A nanobody facing a mixed surface

This site on a DUF6455 domain-containing protein from Rhodobacterales poses a mixed chemical problem. A loop strand at the start of the chain alternates greasy side chains with charged ones, and it runs beside helices that carry acids, an arginine and a histidine. A binder has to cover the greasy parts without stranding charges, its own or the target's, away from water and without a partner. The binder here is a nanobody, a single antibody domain that makes contact mainly through three loops, CDR1, CDR2 and CDR3. Structures and outcomes alike are computed, not measured. Both chains are numbered sequentially from their first residue.

Target: MPIDFSVRPLGDPMHHFWLAQSMAKATGVDLVGAMQGGRIAQQDWADMITHCRGCAWAEGCAHWLDAQESGMADVPSDCVNAAVFTGLKT

Starting nanobody: QVQLQESGGGLVQAGGSLRLSCAKSGRTIDLHAMGWFRQAPGKEREFVAAIDLFDGITNYADSVKGRFTILRDKGMNTAYLQMNSLEPEDTAVYYCAAQYINGERDRLDVFWGQGTQVTVSS

Predicted complex (target, then binder):
């Protein structure tokens, strides 16, 4: 369940920055191209990282990412940014 | 001082529909998600539905999938729960919850509403 209604710390900013970037890489999202093409602004990316810090699936996300060998995986539904990443692939 | 106020509960026959509303009032906060929980007498509170306020992704308890829909009112701090095909087992007090980003304490915090009764008779 990707949404967890518990009082808990936000995730570490640097860790979630790398989780979000790694998710883009693992799923074939070209973040640089999307930003240069106007599909996502810098503020939108910053908001995605902040949103990722609220994710209850952070350890699962890291383990899933460690298992990926190619940039062609489908975005896992447990990712709190899944809708945005999926939209950027098309 | 943020408050959540539920409305729309009541008595309905099995097979009927109800729409619950949850309005947030008070100071502006960075909402992460809103959701609905329910508690029947003598049972633990259980998750019903939630919506992520960043991207609109929803999730549902298996027991309500296909019958309940959570909606949000963009820009108005209100979430709704459309409940269709109601069954007597849906009888419970329904609570709204709002999860928000508390930057001062570097954590996610939750506000809870006081609850609204839904009773489904056969």
């Amino acid at each position: 369940m990707p949404i967890d209604f518990s009082v808990r710390p936000l995730g570490d900013p640097m860790h979630h920055f790398w989780l979000a970037q790694s998710m883009a890489k693992a799923t074939g999202v070209d973040l640089v191209g999307a930003m240069q093409g106007g599909r996502i602004a810098q503020q939108d990316w910053a908001d995605m990282i902040t949103h990722c810090r609220g994710c209850a699936w952070a350890e699962g996300c890291a383990h899933w990412l460690d298992a990926q060998e190619s940039g062609m995986a489908d975005v896992p539904s447990d990712c709190v940014n899944a809708a945005v990443f999926t939209g950027l692939k098309t | 001082q943020v408050q959540l106020q539920e409305s729309g509960g009541g008595l309905v026959q099995a097979g009927g529909s109800l729409r619950l509303s949850c309005a947030k009032s008070g100071r502006t906060i960075d909402l992460h998600a809103m959701g609905w929980f329910r508690q029947a007498p003598g049972k633990e509170r259980e998750f019903v539905a939630a919506i992520d306020l960043f991207d609109g992704i929803t999730n549902y308890a298996d027991s309500v999938k296909g019958r309940f829909t959570i909606l949000r009112d963009k820009g108005m701090n209100t979430a709704y729960l459309q409940m269709n095909s109601l069954e007597p087992e849906d009888t419970a007090v329904y609570y709204c919850a709002a999860q928000y980003i508390n930057g001062e304490r570097d954590r996610l915090d939750v506000f809870w509403g006081q609850g609204t009764q839904v009773t489904v008779s056969s």

The starting nanobody has no reliably modelled pose, so its own contacts cannot be read. Each candidate below changes the running best, which at first is this sequence.

The first candidate combines F54I in CDR2 with Q99I in CDR3. It is inferior by the score, and the running best stays. F54I trades an aromatic ring for a smaller aliphatic chain, and Q99I gives up a polar amide. Neither version is placed with confidence, so no contact explains the result.

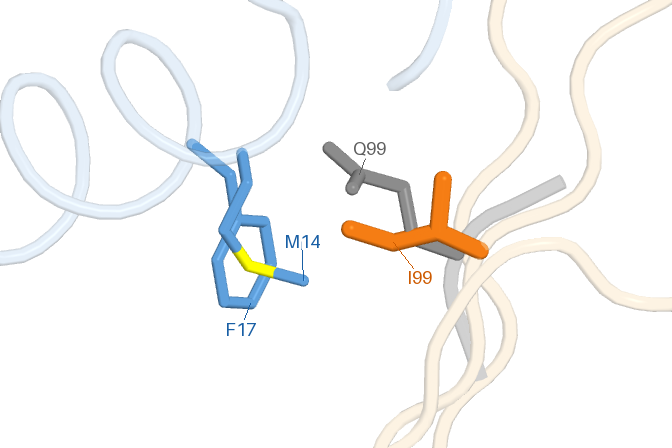
Close-up of Q99I, with the old side chain in gray, the new one in orange and target residues M14 and F17 in blue; the old binder is laid onto the new pose. The close-ups each come from a single predicted structure, whose polar contacts are dashed; the text follows the consensus of the predictions, so the two can differ.

The next candidate pairs G35Y in CDR1 with N59P in CDR2. The pair is predicted to diminish binding and is not carried forward. G35Y puts a bulky ring where there was no side chain, while N59P removes a polar amide and stiffens the backbone. Either could disturb the loops, but without a dependable pose that remains a guess.

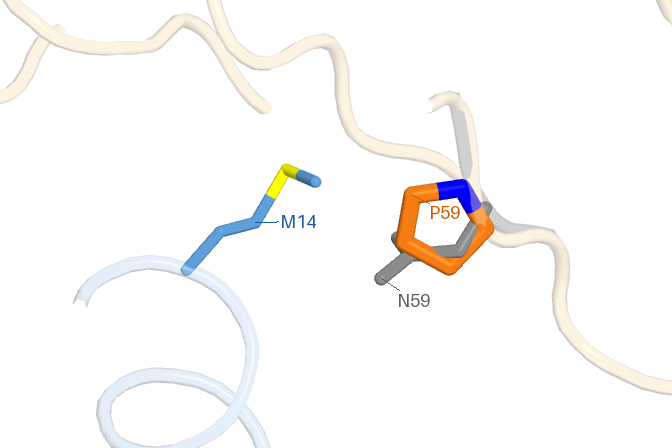
Close-up of N59P, with target residue M14 and the old binder laid onto the new pose.

Another candidate carries D55I in CDR2 and L108W in CDR3. It is disfavored by the calculation, so the starting sequence remains the running best. One change replaces an acid with a greasy chain, and the other enlarges a leucine to a tryptophan. The model gives no trustworthy contacts for either, and the cause stays open.

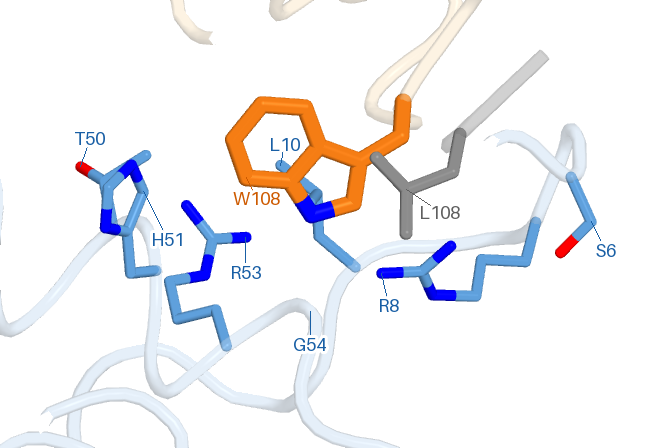
Close-up of L108W, with target residues S6, R8, L10, T50, H51, R53 and G54.

Two changes in CDR2 come next: F54W and N59R. Together they are expected to enhance affinity, and this candidate becomes the running best. The interface can now be read. W54 lies against the target's D47, M48 and H51 and hydrogen-bonds to N81, while R59 rests on I3. A likely contribution is that tryptophan adds a polar ring group that phenylalanine lacks, though the two changes are not separated.

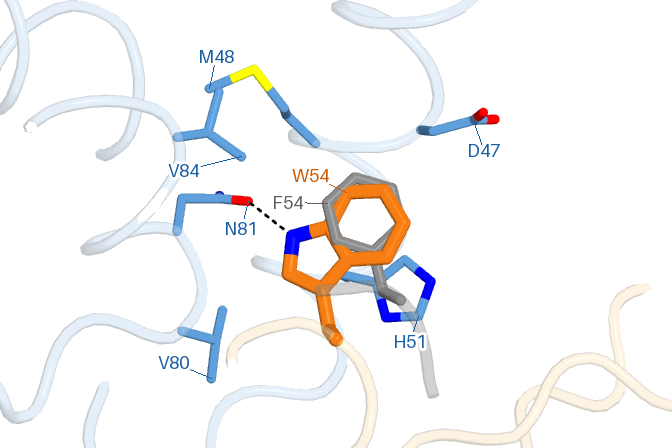
Close-up of F54W, with target residues D47, M48, H51, V80, N81 and V84.

In CDR3, the following candidate makes D106Y and L108F. The calculation disfavors it strongly, and the running best is kept. Before the change, D106 forms a salt bridge with the target's R53 and a backbone-to-backbone hydrogen bond with L10. L108 bonds backbone to backbone with R8 and covers R8, L10 and G54. Afterwards neither residue is confidently placed. Losing the negative charge that faces R53 may be part of the cost, but L108F could matter as much.

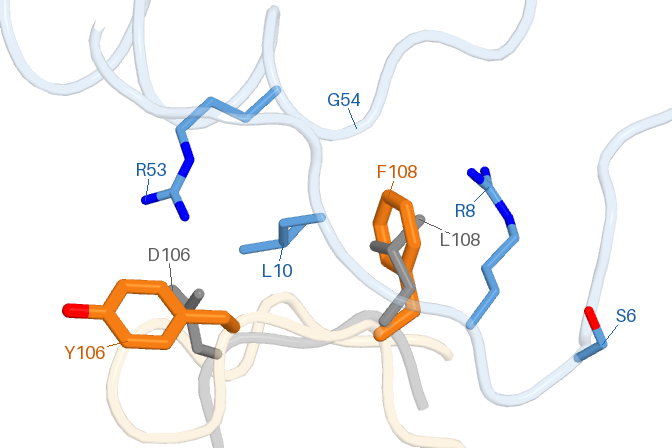
Close-up of L108F and D106Y, with target residues S6, R8, L10, R53 and G54.

D55G in CDR2 is now combined with D106Q in CDR3. The pair is predicted to boost binding by a large margin and becomes the running best. D55 had sat against the target's V80 and A83; G55 makes no lasting contact. Q106 keeps the backbone bond with L10 and replaces the salt bridge to R53 with a hydrogen bond. Taking a charge away from greasy V80 and A83 may help, but D106Q arrives at the same time, and W54 also shifts, from D47 and H51 toward V84.

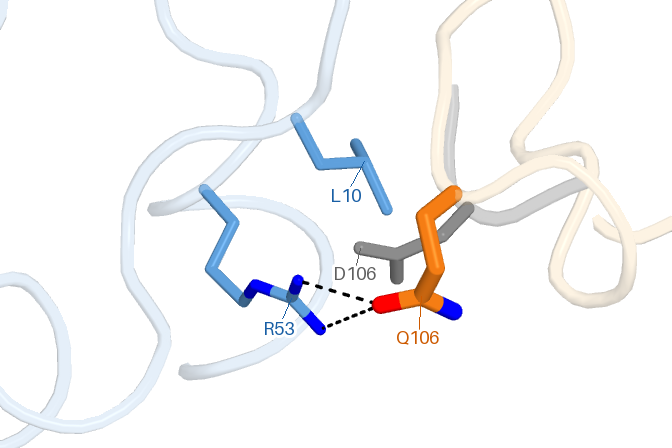
Close-up of D106Q, with target residues L10 and R53.

The next candidate changes two CDR3 neighbors, R107S and L108I. It is inferior by the score and is set aside. R107 lies along the target's V7 and P9, whereas S107 makes only light contact with R8, P9 and L10. I108 reproduces every contact of L108, including the backbone bond with R8. The shorter serine's reduced coverage is the more visible loss, although the pair does not prove it.

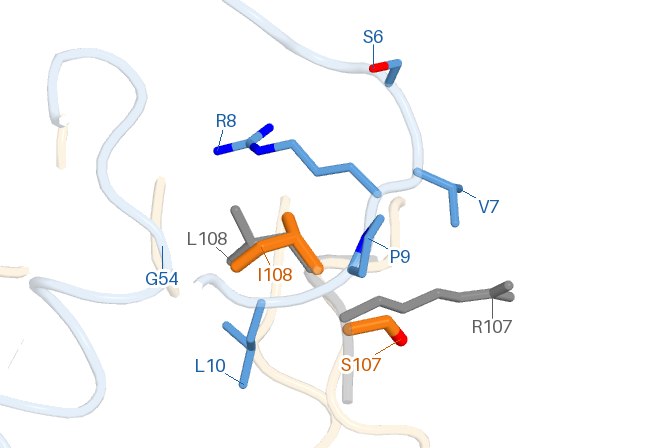
Close-up of L108I and R107S, with target residues S6, V7, R8, P9, L10 and G54.

I51D in CDR2 and D109S in CDR3 are tried together. They are predicted to be harmless, with a ranking about level with the running best, which stays in place. I51 only grazes the target's I3, and D51 has no lasting contact. Residue 109 grazes V7 as either aspartate or serine. Both positions seem to lie at the margin of the interface, which would explain why even a new charge at 51 costs little.

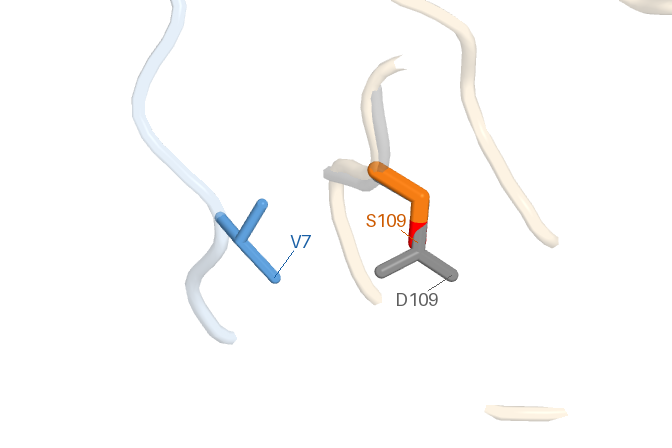
Close-up of D109S, with target residue V7.

Next come W54G and R59N, both in CDR2. This candidate is expected to reduce affinity, and the running best is unchanged. W54 had covered M48 and V84 and hydrogen-bonded to N81; G54 leaves only light touches on V80, N81, A83 and V84. R59 had rested on M1, which N59 merely grazes. Losing the large ring probably uncovers greasy surface, but the smaller side chain at 59 may share the cost.

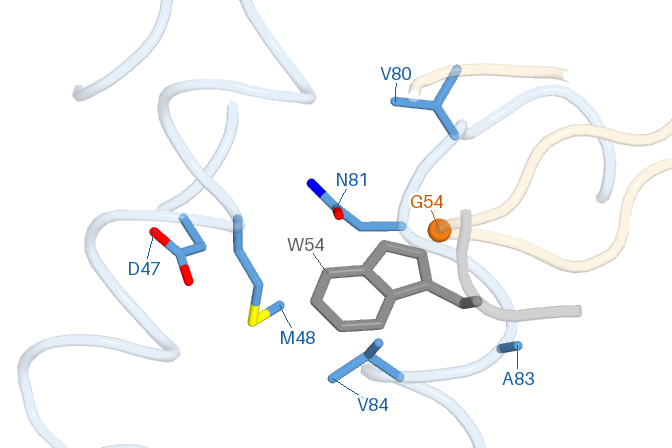
Close-up of W54G, with target residues D47, M48, V80, N81, A83 and V84.

Three CDR3 changes are combined in the next candidate: I101V, R107S and L108I. It is disfavored by the calculation and not adopted. V101 keeps its packing on the target's L10 and T50 but loses H51. S107 again gives up the cover over V7 and P9, while I108 holds all the contacts of L108. In CDR1, the hydrogen bonds from D30 to H51 and from H32 to the backbone of G54 disappear as well. Less side-chain coverage is a reasonable suspect, with no single change isolated.

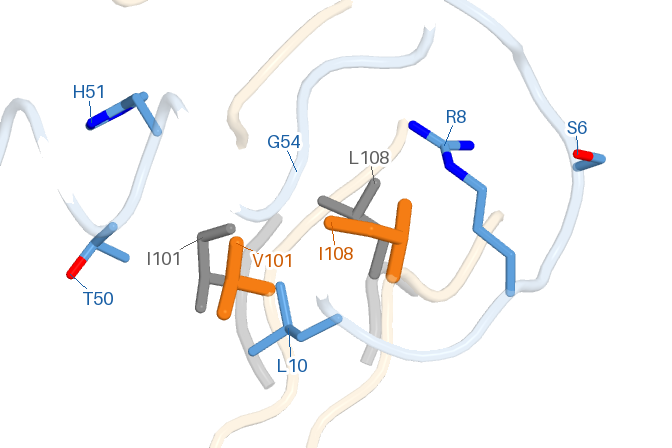
Close-up of L108I and I101V, with target residues S6, R8, L10, T50, H51 and G54.

L53M and I57L, both in CDR2, exchange one greasy side chain for another. The score barely moves, so the running best is retained. M53 loses the packing of L53 on the target's H51, but W54 now reaches H51. L57 leaves V80 and settles on P2 and D78. Because size and greasiness are largely preserved, these swaps may simply redistribute the contacts.

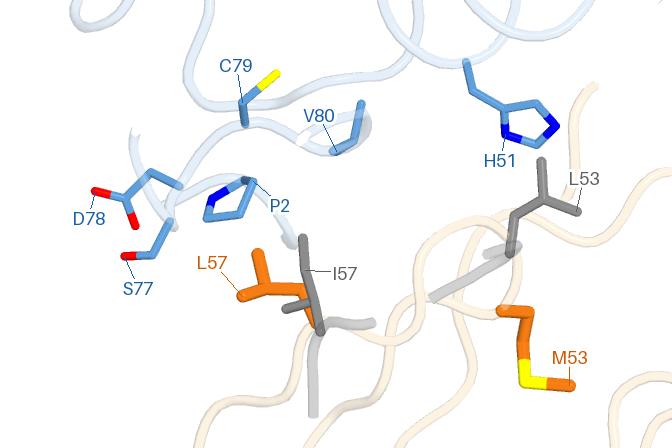
Close-up of I57L and L53M, with target residues P2, H51, S77, D78, C79 and V80.

D30P and H32S in CDR1 are joined by L108I in CDR3. The trio is favored by the calculation, and by a wide margin; it becomes the running best. The contacts do not explain why. D30 loses a hydrogen bond to the target's H51, and H32 gives up its hydrogen bonds to H51 and to the backbone of G54, leaving S32 only grazing H51. I108 matches L108 contact for contact. Elsewhere, F47 gains M1 and A50 gains I3, but other contacts are lost. What can be said is that those CDR1 hydrogen bonds are not essential to a good prediction.

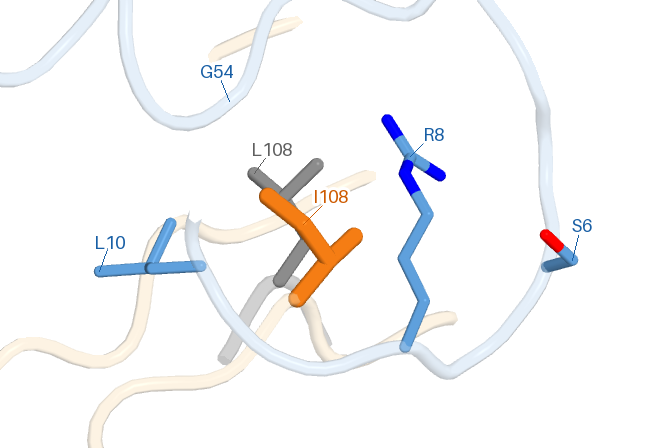
Close-up of L108I, with target residues S6, R8, L10 and G54.

A33D in CDR1 is paired with I51L in CDR2. This candidate is predicted to be harmful, severely so, and the running best stands. A33 packs against the target's F5, while I51 only grazes I3; after the changes neither position can be placed reliably. An acid set against a greasy aromatic ring is a plausible culprit. I51L is the milder swap, but it has not been tested alone.

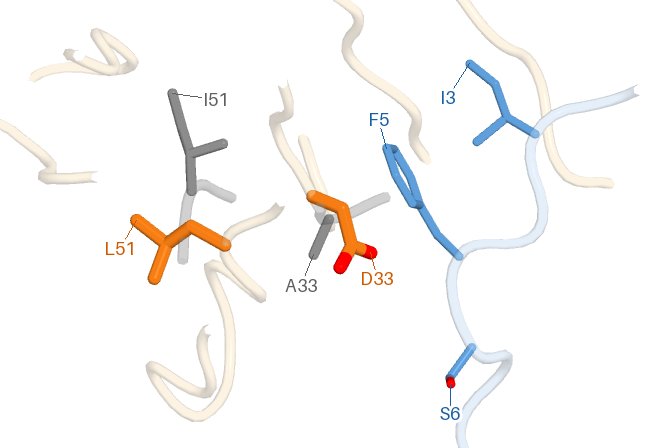
Close-up of A33D and I51L, with target residues I3, F5 and S6.

The following candidate carries R59N in CDR2 and I108L in CDR3. It ranks below the running best and is dropped. R59 packs on the target's M1, hydrogen-bonds to the backbone of S77 and forms a salt bridge with D78. N59 keeps only M1. L108 retains the full set of contacts made by I108. The lost charge pairing with D78 is the clearest reason on view, though I108L may also contribute.

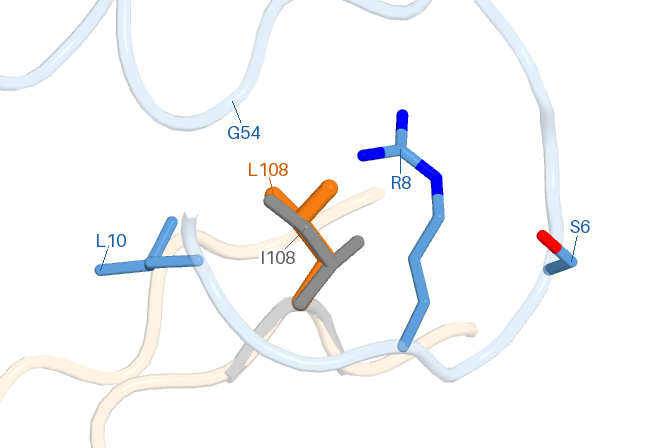
Close-up of I108L, with target residues S6, R8, L10 and G54.

S32N in CDR1, W54Y in CDR2 and V110N in CDR3 are tried as a set. They are expected to reduce affinity greatly, and the running best is kept. N32 gains a hydrogen bond to the target's H51. Y54 still packs on D47, M48 and H51 but loses the hydrogen bond to N81. V110 had covered F5, S6 and V7; N110 instead hydrogen-bonds to the backbone of F5. Putting a polar amide in place of a greasy side chain beside F5 and V7 may hurt, but the three effects cannot be divided.

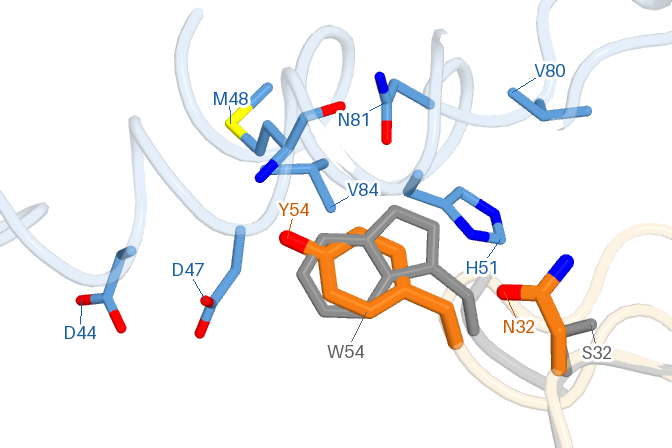
Close-up of W54Y and S32N, with target residues D44, D47, M48, H51, V80, N81 and V84.

R59N is combined here with Q106D in CDR3. The pair is inferior by the score, and the running best does not change. D106 restores a salt bridge with the target's R53 and keeps the backbone bond with L10, yet N59 again loses S77 and D78. The gain at R53 evidently does not make up for whatever the pair costs. Loss of the arginine's charge is a likely part of that cost.

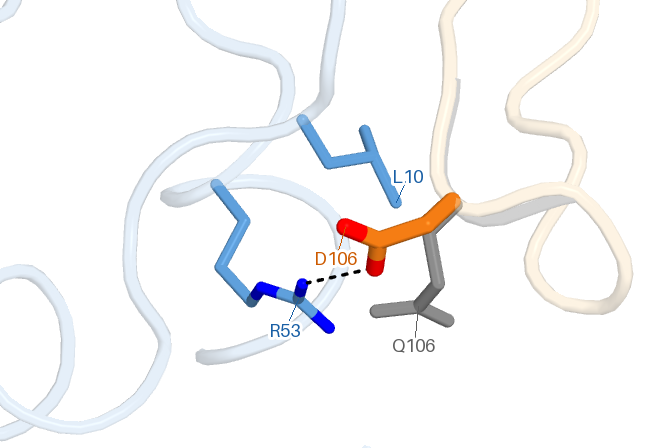
Close-up of Q106D, with target residues L10 and R53.

The overall best is therefore the candidate that brought in D30P, H32S and L108I, on top of F54W, N59R, D55G and D106Q. It is predicted to be far superior to the starting nanobody, and its modelled interface is confident.

Final nanobody: QVQLQESGGGLVQAGGSLRLSCAKSGRTIPLSAMGWFRQAPGKEREFVAAIDLWGGITRYADSVKGRFTILRDKGMNTAYLQMNSLEPEDTAVYYCAAQYINGERQRIDVFWGQGTQVTVSS

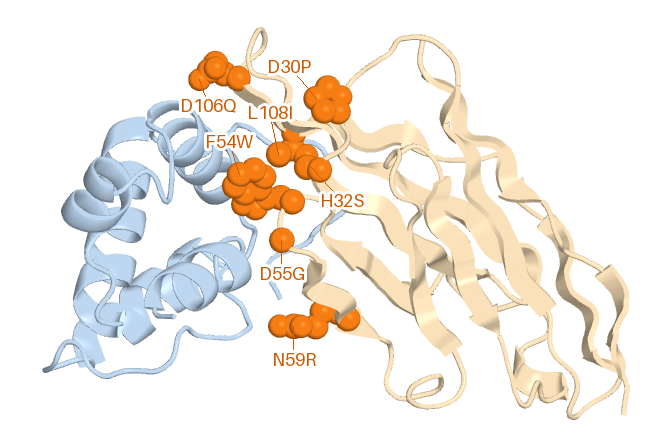
The whole final complex, with the target in pale blue, the binder in pale orange and the side chains that differ from the start as orange spheres.

What this target wants, according to the predictions, is a greasy cover over its first ten residues, anchored by a few well-matched polar contacts. F5 is the center of that cover: A33, F37, A50, A97, Q99 and V110 all pack on it. The predictions favor keeping 33 small and uncharged and 110 greasy, although A33D and V110N were each tested alongside other changes.

At 54, they favor tryptophan, which spans D47, M48, H51 and V80 and bonds to N81. Isoleucine, glycine and tyrosine there all appeared in losing candidates, never alone. At 59, arginine suits M1, the backbone of S77 and the acid D78; asparagine lost in three different pairings, which makes the case for arginine fairly strong.

In CDR3, position 108 wants a mid-sized aliphatic side chain over R8, L10 and G54. Leucine and isoleucine make the same contacts, and the choice between them is unsettled; the larger aromatics fared badly in combination. I101 fits L10, T50 and H51. Glutamine at 106 serves R53 and L10 well, and a salt bridge to R53 is not clearly better. Arginine at 107 is a safer choice than serine.

Glycine at 55 and the CDR1 pair P30 and S32 belong to winning combinations, but their separate effects are unknown. Positions 53, 57 and 109 tolerate the modest swaps tried. The things to avoid are acids facing greasy surface, small or purely polar residues where broad cover is needed, and the assumption that every added hydrogen bond or salt bridge improves the design.